# Minibinder against a Ciona intestinalis SCP domain-containing protein

The starting design is a 78-residue minibinder that lays its third strand alongside a strand of the target, an SCP domain-containing protein from Ciona intestinalis. All structures and binding outcomes here are computed predictions, not measurements.

Target sequence: MRNRGQSLTFADQCLNAHNYYRCLHSSPRVVYDAALQRNAQRYANKLPTMDSIIPSQIGMDRDFGVGENIAWRISPFEMFTVDRAIAGWYAEGLDYNFMTPQLSERTAHFTQMIWKETHSIGCGIKTHKDETYIVVQYRGAGN

Starting design: MIRVRATLYDAEGRFLDERIVEFPDRISFRDLLKQLLDAFGVDPLDLIIDVLPRSITVRKDGRPIVSIALERVSPRRR

Computed backbone of the complex, before any changes:
Amino acid sequence: MRNRGQSLTFADQCLNAHNYYRCLHSSPRVVYDAALQRNAQRYANKLPTMDSIIPSQIGMDRDFGVGENIAWRISPFEMFTVDRAIAGWYAEGLDYNFMTPQLSERTAHFTQMIWKETHSIGCGIKTHKDETYIVVQYRGAGN
Amino acid sequence: MIRVRATLYDAEGRFLDERIVEFPDRISFRDLLKQLLDAFGVDPLDLIIDVLPRSITVRKDGRPIVSIALERVSPRRR
Repeated sequence: MRNRGQSLTFADQCLNAHNYYRCLHSSPRVVYDAALQRNAQRYANKLPTMDSIIPSQIGMDRDFGVGENIAWRISPFEMFTVDRAIAGWYAEGLDYNFMTPQLSERTAHFTQMIWKETHSIGCGIKTHKDETYIVVQYRGAGN
Repeated sequence: MIRVRATLYDAEGRFLDERIVEFPDRISFRDLLKQLLDAFGVDPLDLIIDVLPRSITVRKDGRPIVSIALERVSPRRR
């Protein structure tokens, strides 16, 4: 990431990857939202600690609030990047196209990424020891 | 206590197991995920764990190996 003349921020990587995949599905482009970015980063910073409130996200509001994709990786050997998280979420779409509706919970990361009513995103990342947490929040929640 | 019905599926989306898992009202993201994965014997080392409010997907080399559907259930008594 130290190429002269080209500097890709985490935000740029996250936004560009989403818009690449959204284009493949004729979903409108999303814009980066500074408030979502701050909230996503604040939440990512909390995920390694005991004060995270995960149970409050189960059954979260879908039509009026913020959608969210979270990826967690523990590896002492490899850095976890937003491109890898997003590619993984997108890969759910292969299963979606060939599987029954009973698998919608298995494809929900994919459908959130390409949700046509989503208009803006914000992304956060936190590395703590061998663990990396990536959080993307979506205004115009899917699913 | 928060009660969650967790349903485990294999890579092809076939049902494997289901259980009710209970969590304290305050628990870390990390600890909650570890408890869910431990309940089904899944070790997250060198894997990617994708999380939504209603689902968890465990991936190896970009492909799901199992997934867990989540449904919050009413407490019976607490």

Binder V51, I49 and D46 make backbone hydrogen bonds with target I70, W72 and I74, respectively. On one side of this pairing, the binder's first helix sets F29 against target L47, I70 and Y133, L32 against target P55, and L33 against target W72, while its R30 forms a salt bridge with target E131. On the other side, binder D50 meets target W89 and H109, and the fourth and fifth strands reach target E92, E105 and R106.

## Trial 1: R54M

Incorporating R54M is predicted to reduce affinity. This binder loop residue only grazes the target, at G59 and E105 as arginine and at I58 and E105 as methionine. Removing a positive charge near the acidic E105 may be the cost. Binder F29 also loses target I70, and binder S55 loses its hydrogen bond to the target E105 backbone.

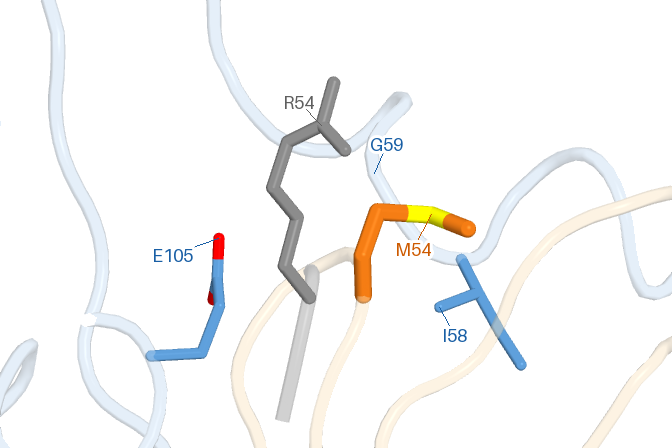
R54M near target I58, G59 and E105, with the old side chain gray, the new one orange and target residues blue. Here and below, any dashes link polar atoms that lie close in one sampled model; the text follows the consensus of the predictions, so the two can differ.

## Trial 2: E12M + I49E

After E12M + I49E, predicted binding falls sharply, and the binder cannot be placed reliably. Binder E12 has little contact to lose, but I49 sits in the paired strand against target W72. A carboxylate is probably a poor partner for that aromatic ring, though the two changes cannot be separated.

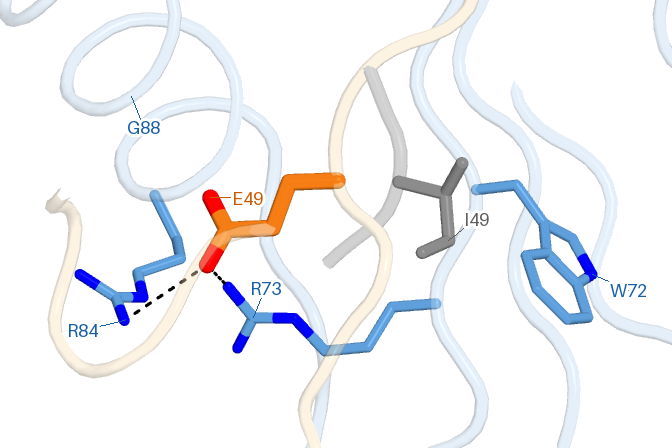
I49E with target W72, R73, R84 and G88.

## Trial 3: V4Q + L32K + I49S

The V4Q + L32K + I49S mutant is expected to bind far less avidly than the best design so far, still the starting one. No dependable complex emerges. Three hydrophobic binder residues turn polar: V4 near target I58, L32 on target P55 and I49 on target W72. Either the interface or the binder's own fold could suffer.

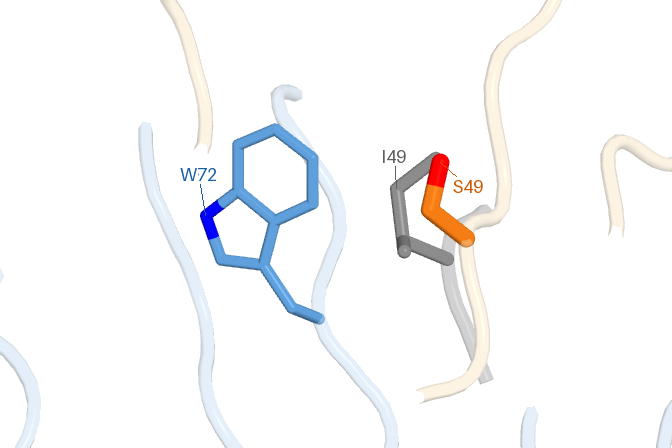
I49S beside target W72.

## Trial 4: L33F

Relative to the best design so far, L33F weakens the modelled association. Both side chains rest on target W72 from the binder's first helix, but with phenylalanine, binder P44 loses W72 and binder F29 loses target I70. The larger ring seems to crowd its neighbours, despite a new salt bridge from binder K34 to target E131.

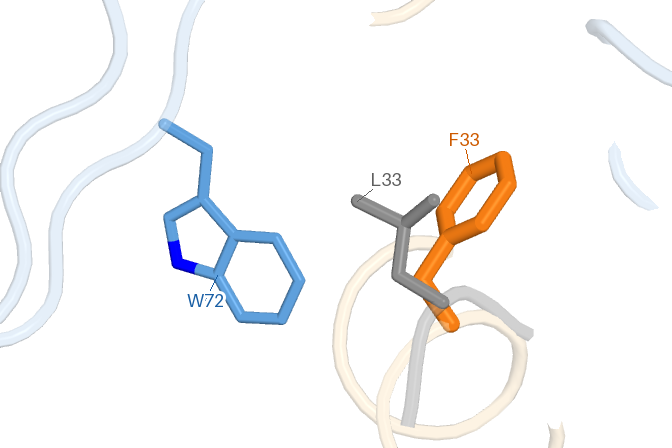
L33F beside target W72.

## Trial 5: R30P + R54L + R59Y

If R30P + R54L + R59Y is applied, predicted binding drops steeply, leaving the binder's position uncertain. The changes remove three arginines, including those that form salt bridges with target E131 (binder R30) and target E92 (binder R59). Proline may also disturb the first helix. The loss cannot be assigned to any one change.

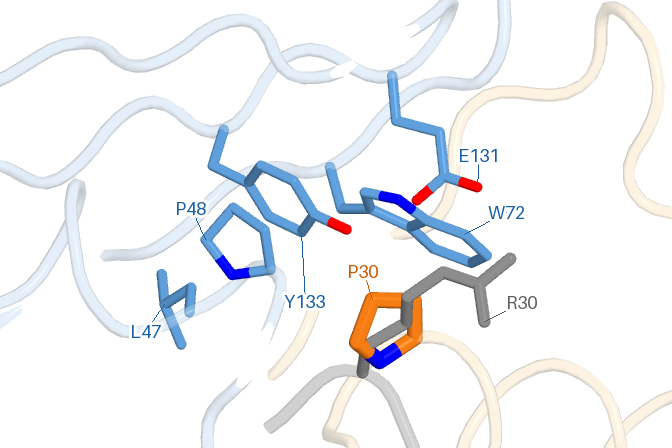
R30P with target L47, P48, W72, E131 and Y133.

## Trial 6: E12D + L47H + I49N

Incorporating E12D + L47H + I49N is predicted to cut affinity severely, with no trustworthy placement of the binder. Binder E12 and L47 make only glancing contacts, whereas I49 lies on target W72. Every polar replacement of I49 has now accompanied a large loss. This suggests a need for a hydrophobic, strand-favoring residue, although none was tried alone.

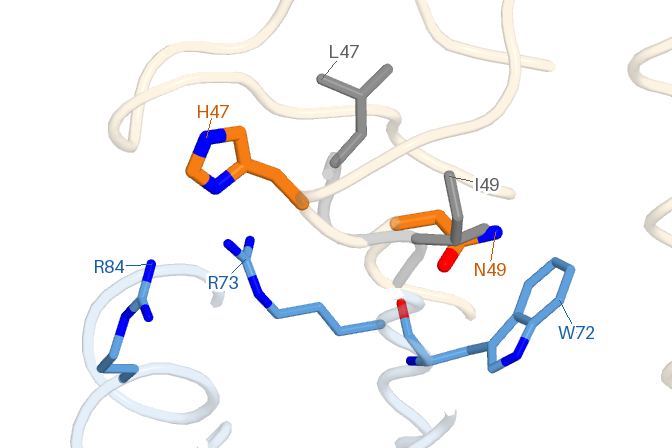
I49N and L47H with target W72, R73 and R84, the variant laid onto the earlier design's pose.

## Trial 7: L32F + D50N

After L32F + D50N, predicted binding improves. Binder F32 covers target P55 as leucine did. In the paired strand, binder N50 keeps the hydrogen bond to target W89 and the contact with H109, without holding a negative charge near target E92. Binder T57 gains a hydrogen bond to E92, while binder R59 loses its salt bridge there.

Relief of repulsion and a larger hydrophobic side chain could both contribute. Both changes carry forward.

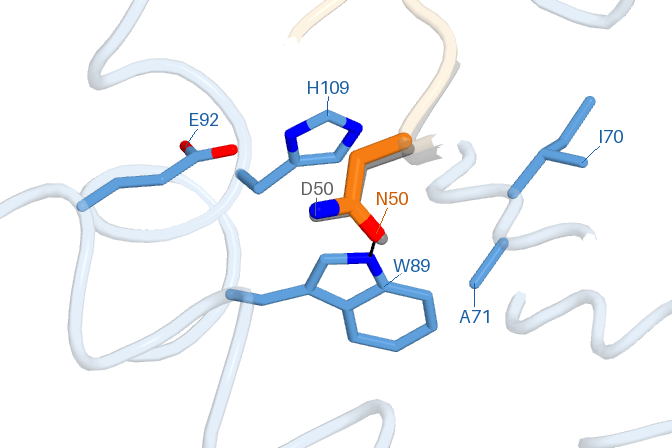
D50N with target I70, A71, W89, E92 and H109.

## Trial 8: F32Y + V51A

The F32Y + V51A mutant is expected to bind much less avidly than the best design so far, and its docking is unresolved. Tyrosine adds a hydroxyl to the ring that lies on target P55. Alanine shortens the side chain against target I70 and favors a strand less than valine does. Either could unsettle this hydrophobic patch.

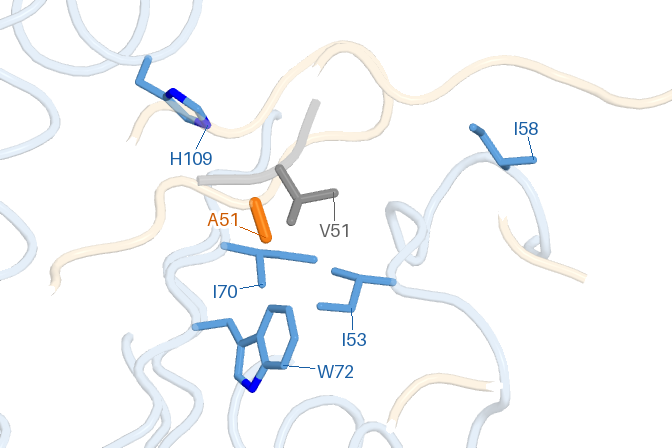
V51A with target I53, I58, I70, W72 and H109.

## Trial 9: R30K + F32D + K34I

Relative to the best design so far, R30K + F32D + K34I greatly weakens the modelled association, and the binder shifts. Binder K30 gives up the salt bridge with target E131 for contacts around target D51 and Y133. Binder D32 finds no lasting partner, while I34 touches target W72 as lysine did.

Binder F29 leaves target L47, I70 and Y133. The new contacts apparently cannot make up for the helix losing its hydrophobic seat.

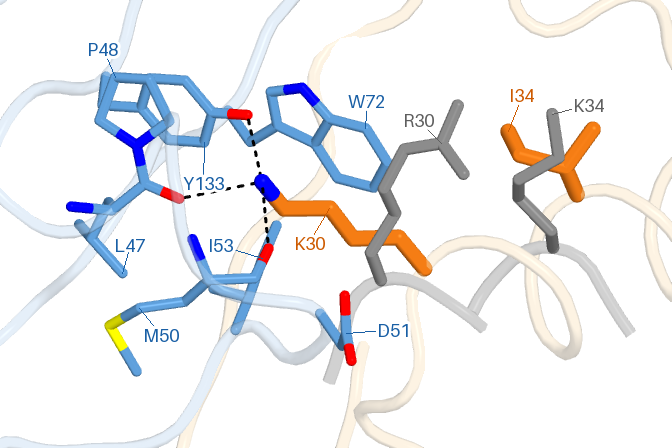
R30K and K34I with target L47, P48, M50, D51, I53, W72 and Y133, the old binder laid onto the new pose.

## Trial 10: T57V

If T57V is applied, predicted binding goes down. Threonine in the binder's fourth strand hydrogen-bonds to target E92 and rests against target R106. Valine is similar in shape but has no hydroxyl, and only brushes target E92 and H109. The lost hydrogen bond is the likely cause.

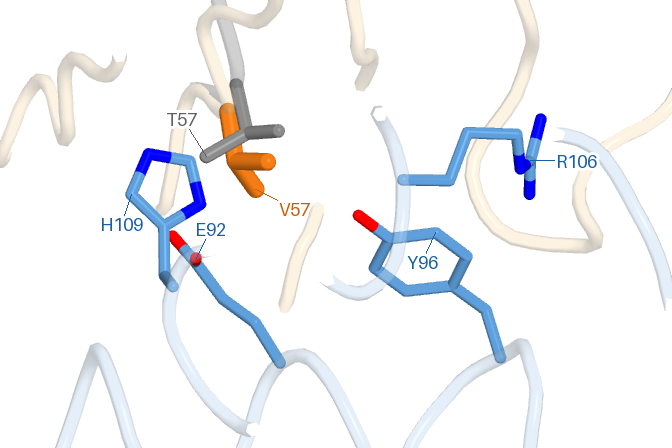
T57V with target E92, Y96, R106 and H109.

## Trial 11: D46E

Incorporating D46E is predicted to boost affinity. In the loop before the binder's paired strand, glutamate keeps the salt bridge with target R73, the backbone pairing with I74 and the hydrogen bond to S75. Its longer side chain also lies against target S75 and F77, which seems to outweigh coming near the acidic target E78. D46E joins L32F + D50N in the best design so far.

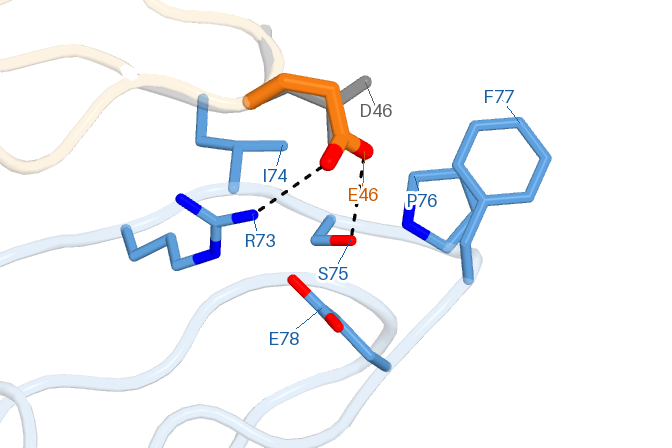
D46E with target R73, I74, S75, P76, F77 and E78.

## Trial 12: L45F + E46R + R72L

After L45F + E46R + R72L, predicted binding is greatly reduced. Binder R46 keeps its backbone bonds but puts a positive charge beside target R73, losing the salt bridge and the contacts with target S75 and F77. Binder F45 adds target P76 to its contact with I74, and binder position 72 remains peripheral. The charge reversal is a plausible cause, but is not isolated.

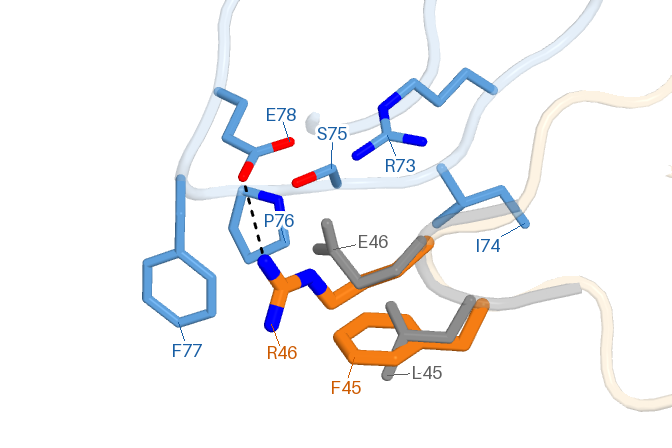
E46R and L45F with target R73, I74, S75, P76, F77 and E78.

## Trial 13: A11L + E46D

The A11L + E46D mutant is expected to bind far less avidly than the best design so far. Binder D46 keeps the salt bridge with target R73 but loses the backbone hydrogen bond to it and the packing against target S75. Binder L11 gains a backbone hydrogen bond to target R106 as binder Y9 loses contact with that residue. Undoing D46E probably costs something, but the contacts do not explain so large a drop.

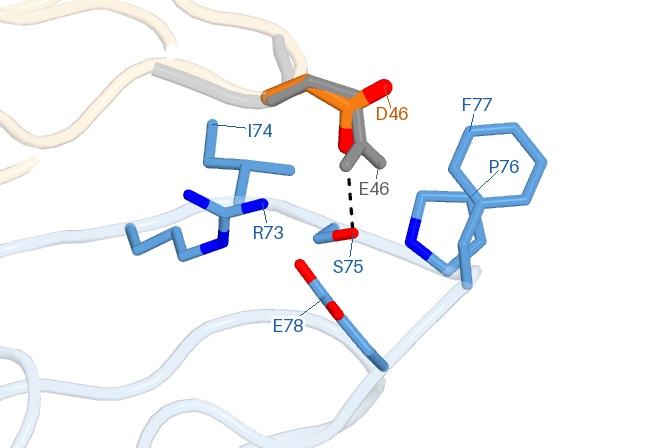
E46D with target R73, I74, S75, P76, F77 and E78.

## Trial 14: I2Y + F29M

Relative to the best design so far, I2Y + F29M weakens the modelled association. Binder Y2 picks up target I54. Binder M29 keeps target L47 and reaches P55, but loses I70, Y133 and a backbone hydrogen bond to S52. Flexible methionine may fill this site less well than an aromatic ring, though I2Y could share the responsibility.

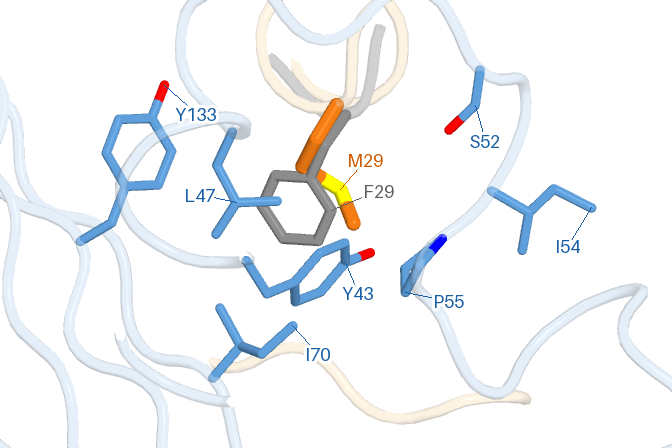
F29M with target Y43, L47, S52, I54, P55, I70 and Y133.

## Trial 15: L52D

If L52D is applied, predicted binding declines. Leucine at the end of the binder's paired strand lies against target A108 and H109. Aspartate hydrogen-bonds to H109 but loses A108, suggesting that nonpolar coverage is worth more here than the added polar bonding.

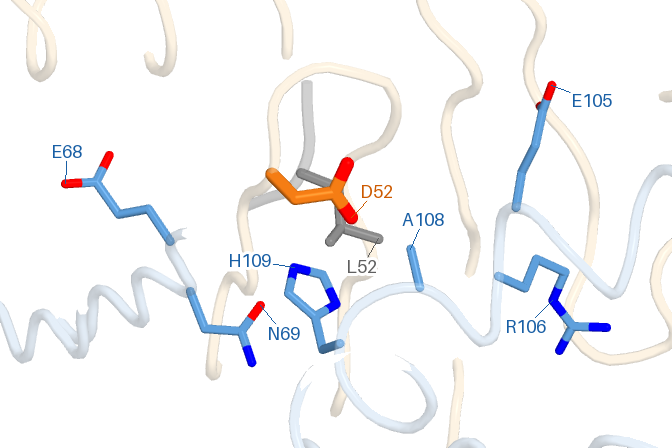
L52D with target E68, N69, E105, R106, A108 and H109.

## Trial 16: F29I + R54K

Incorporating F29I + R54K is predicted to lower affinity. Binder I29 touches target L47, I53 and I58 but, like methionine, misses I70 and Y133. Binder R54 forms a salt bridge with target E105 in the best design so far, whereas lysine hardly reaches it. Both losses may matter, and positive charge alone does not preserve that bridge.

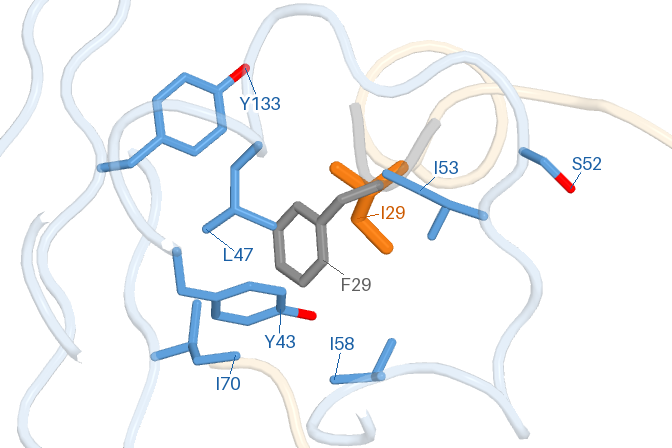
F29I with target Y43, L47, S52, I53, I58, I70 and Y133.

## Trial 17: I2V + E12R + I48T

After I2V + E12R + I48T, predicted binding improves. In the paired strand, binder T48 stays against target F80 and replaces packing on target R73 with a hydrogen bond. Its branched side chain still suits a strand. Binder V2 contacts target P55 and S56, which I2 did not steadily do, while binder R12 just skims target L103. Binder N50 also gains a hydrogen bond to target E92. No single change can be credited, and all three are kept.

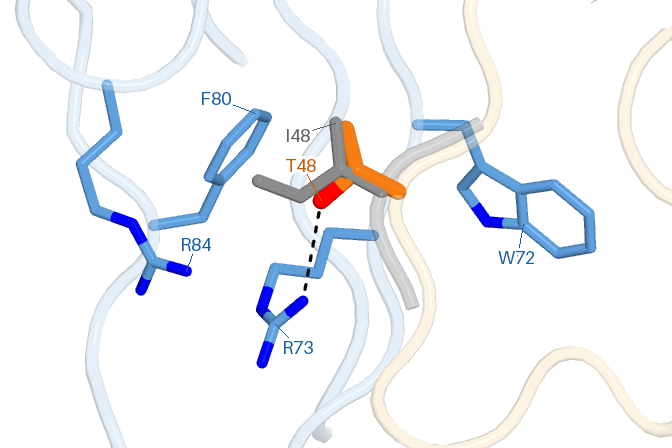
I48T with target W72, R73, F80 and R84.

## Final design

The best design overall comes from trial 17 and carries I2V + E12R + L32F + D46E + I48T + D50N. It is predicted to bind far better than the starting design, and its interface is modelled with confidence.

Final sequence: MVRVRATLYDARGRFLDERIVEFPDRISFRDFLKQLLDAFGVDPLELTINVLPRSITVRKDGRPIVSIALERVSPRRR

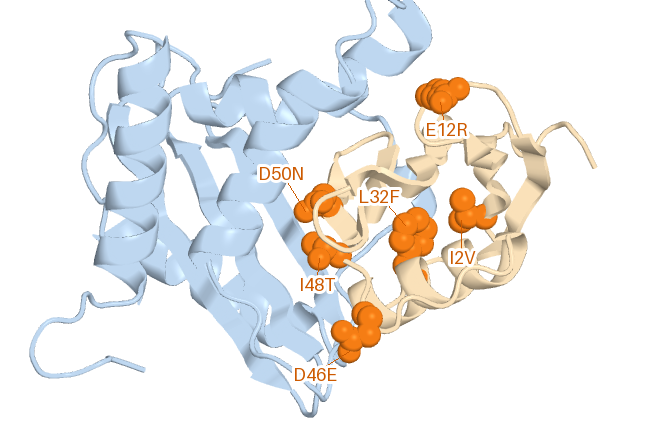
The whole final complex, with the target pale blue, the binder pale orange and side chains that differ from the start as orange spheres.

## What this target wants from a binder

The predictions favor a strand paired with target I70 to I74, with hydrophobic, branched residues at binder positions 49 and 51. Beside it, they favor a helix with phenylalanine at 29 reaching target I70 and Y133, leucine at 33 on target W72, and leucine or phenylalanine at 32, which ends up against target I53 and I58. Leucine at binder 52 suits target A108 and H109.

Among polar contacts, they favor binder E46 at target R73, binder T57 at target E92, and arginine at binder 54, near target E105. Binder R30 at target E131, T48 at target R73 and a neutral N50 at target W89 and E92 also fit, but those positions were only changed in combination.

Single changes argue against extra bulk at binder 33, an acid at 52, methionine at 54 and loss of the hydroxyl at 57. Combined changes suggest avoiding polar residues at binder 32 and 49, alanine at 51, nonaromatic residues at 29, proline at 30 and a positive charge at 46.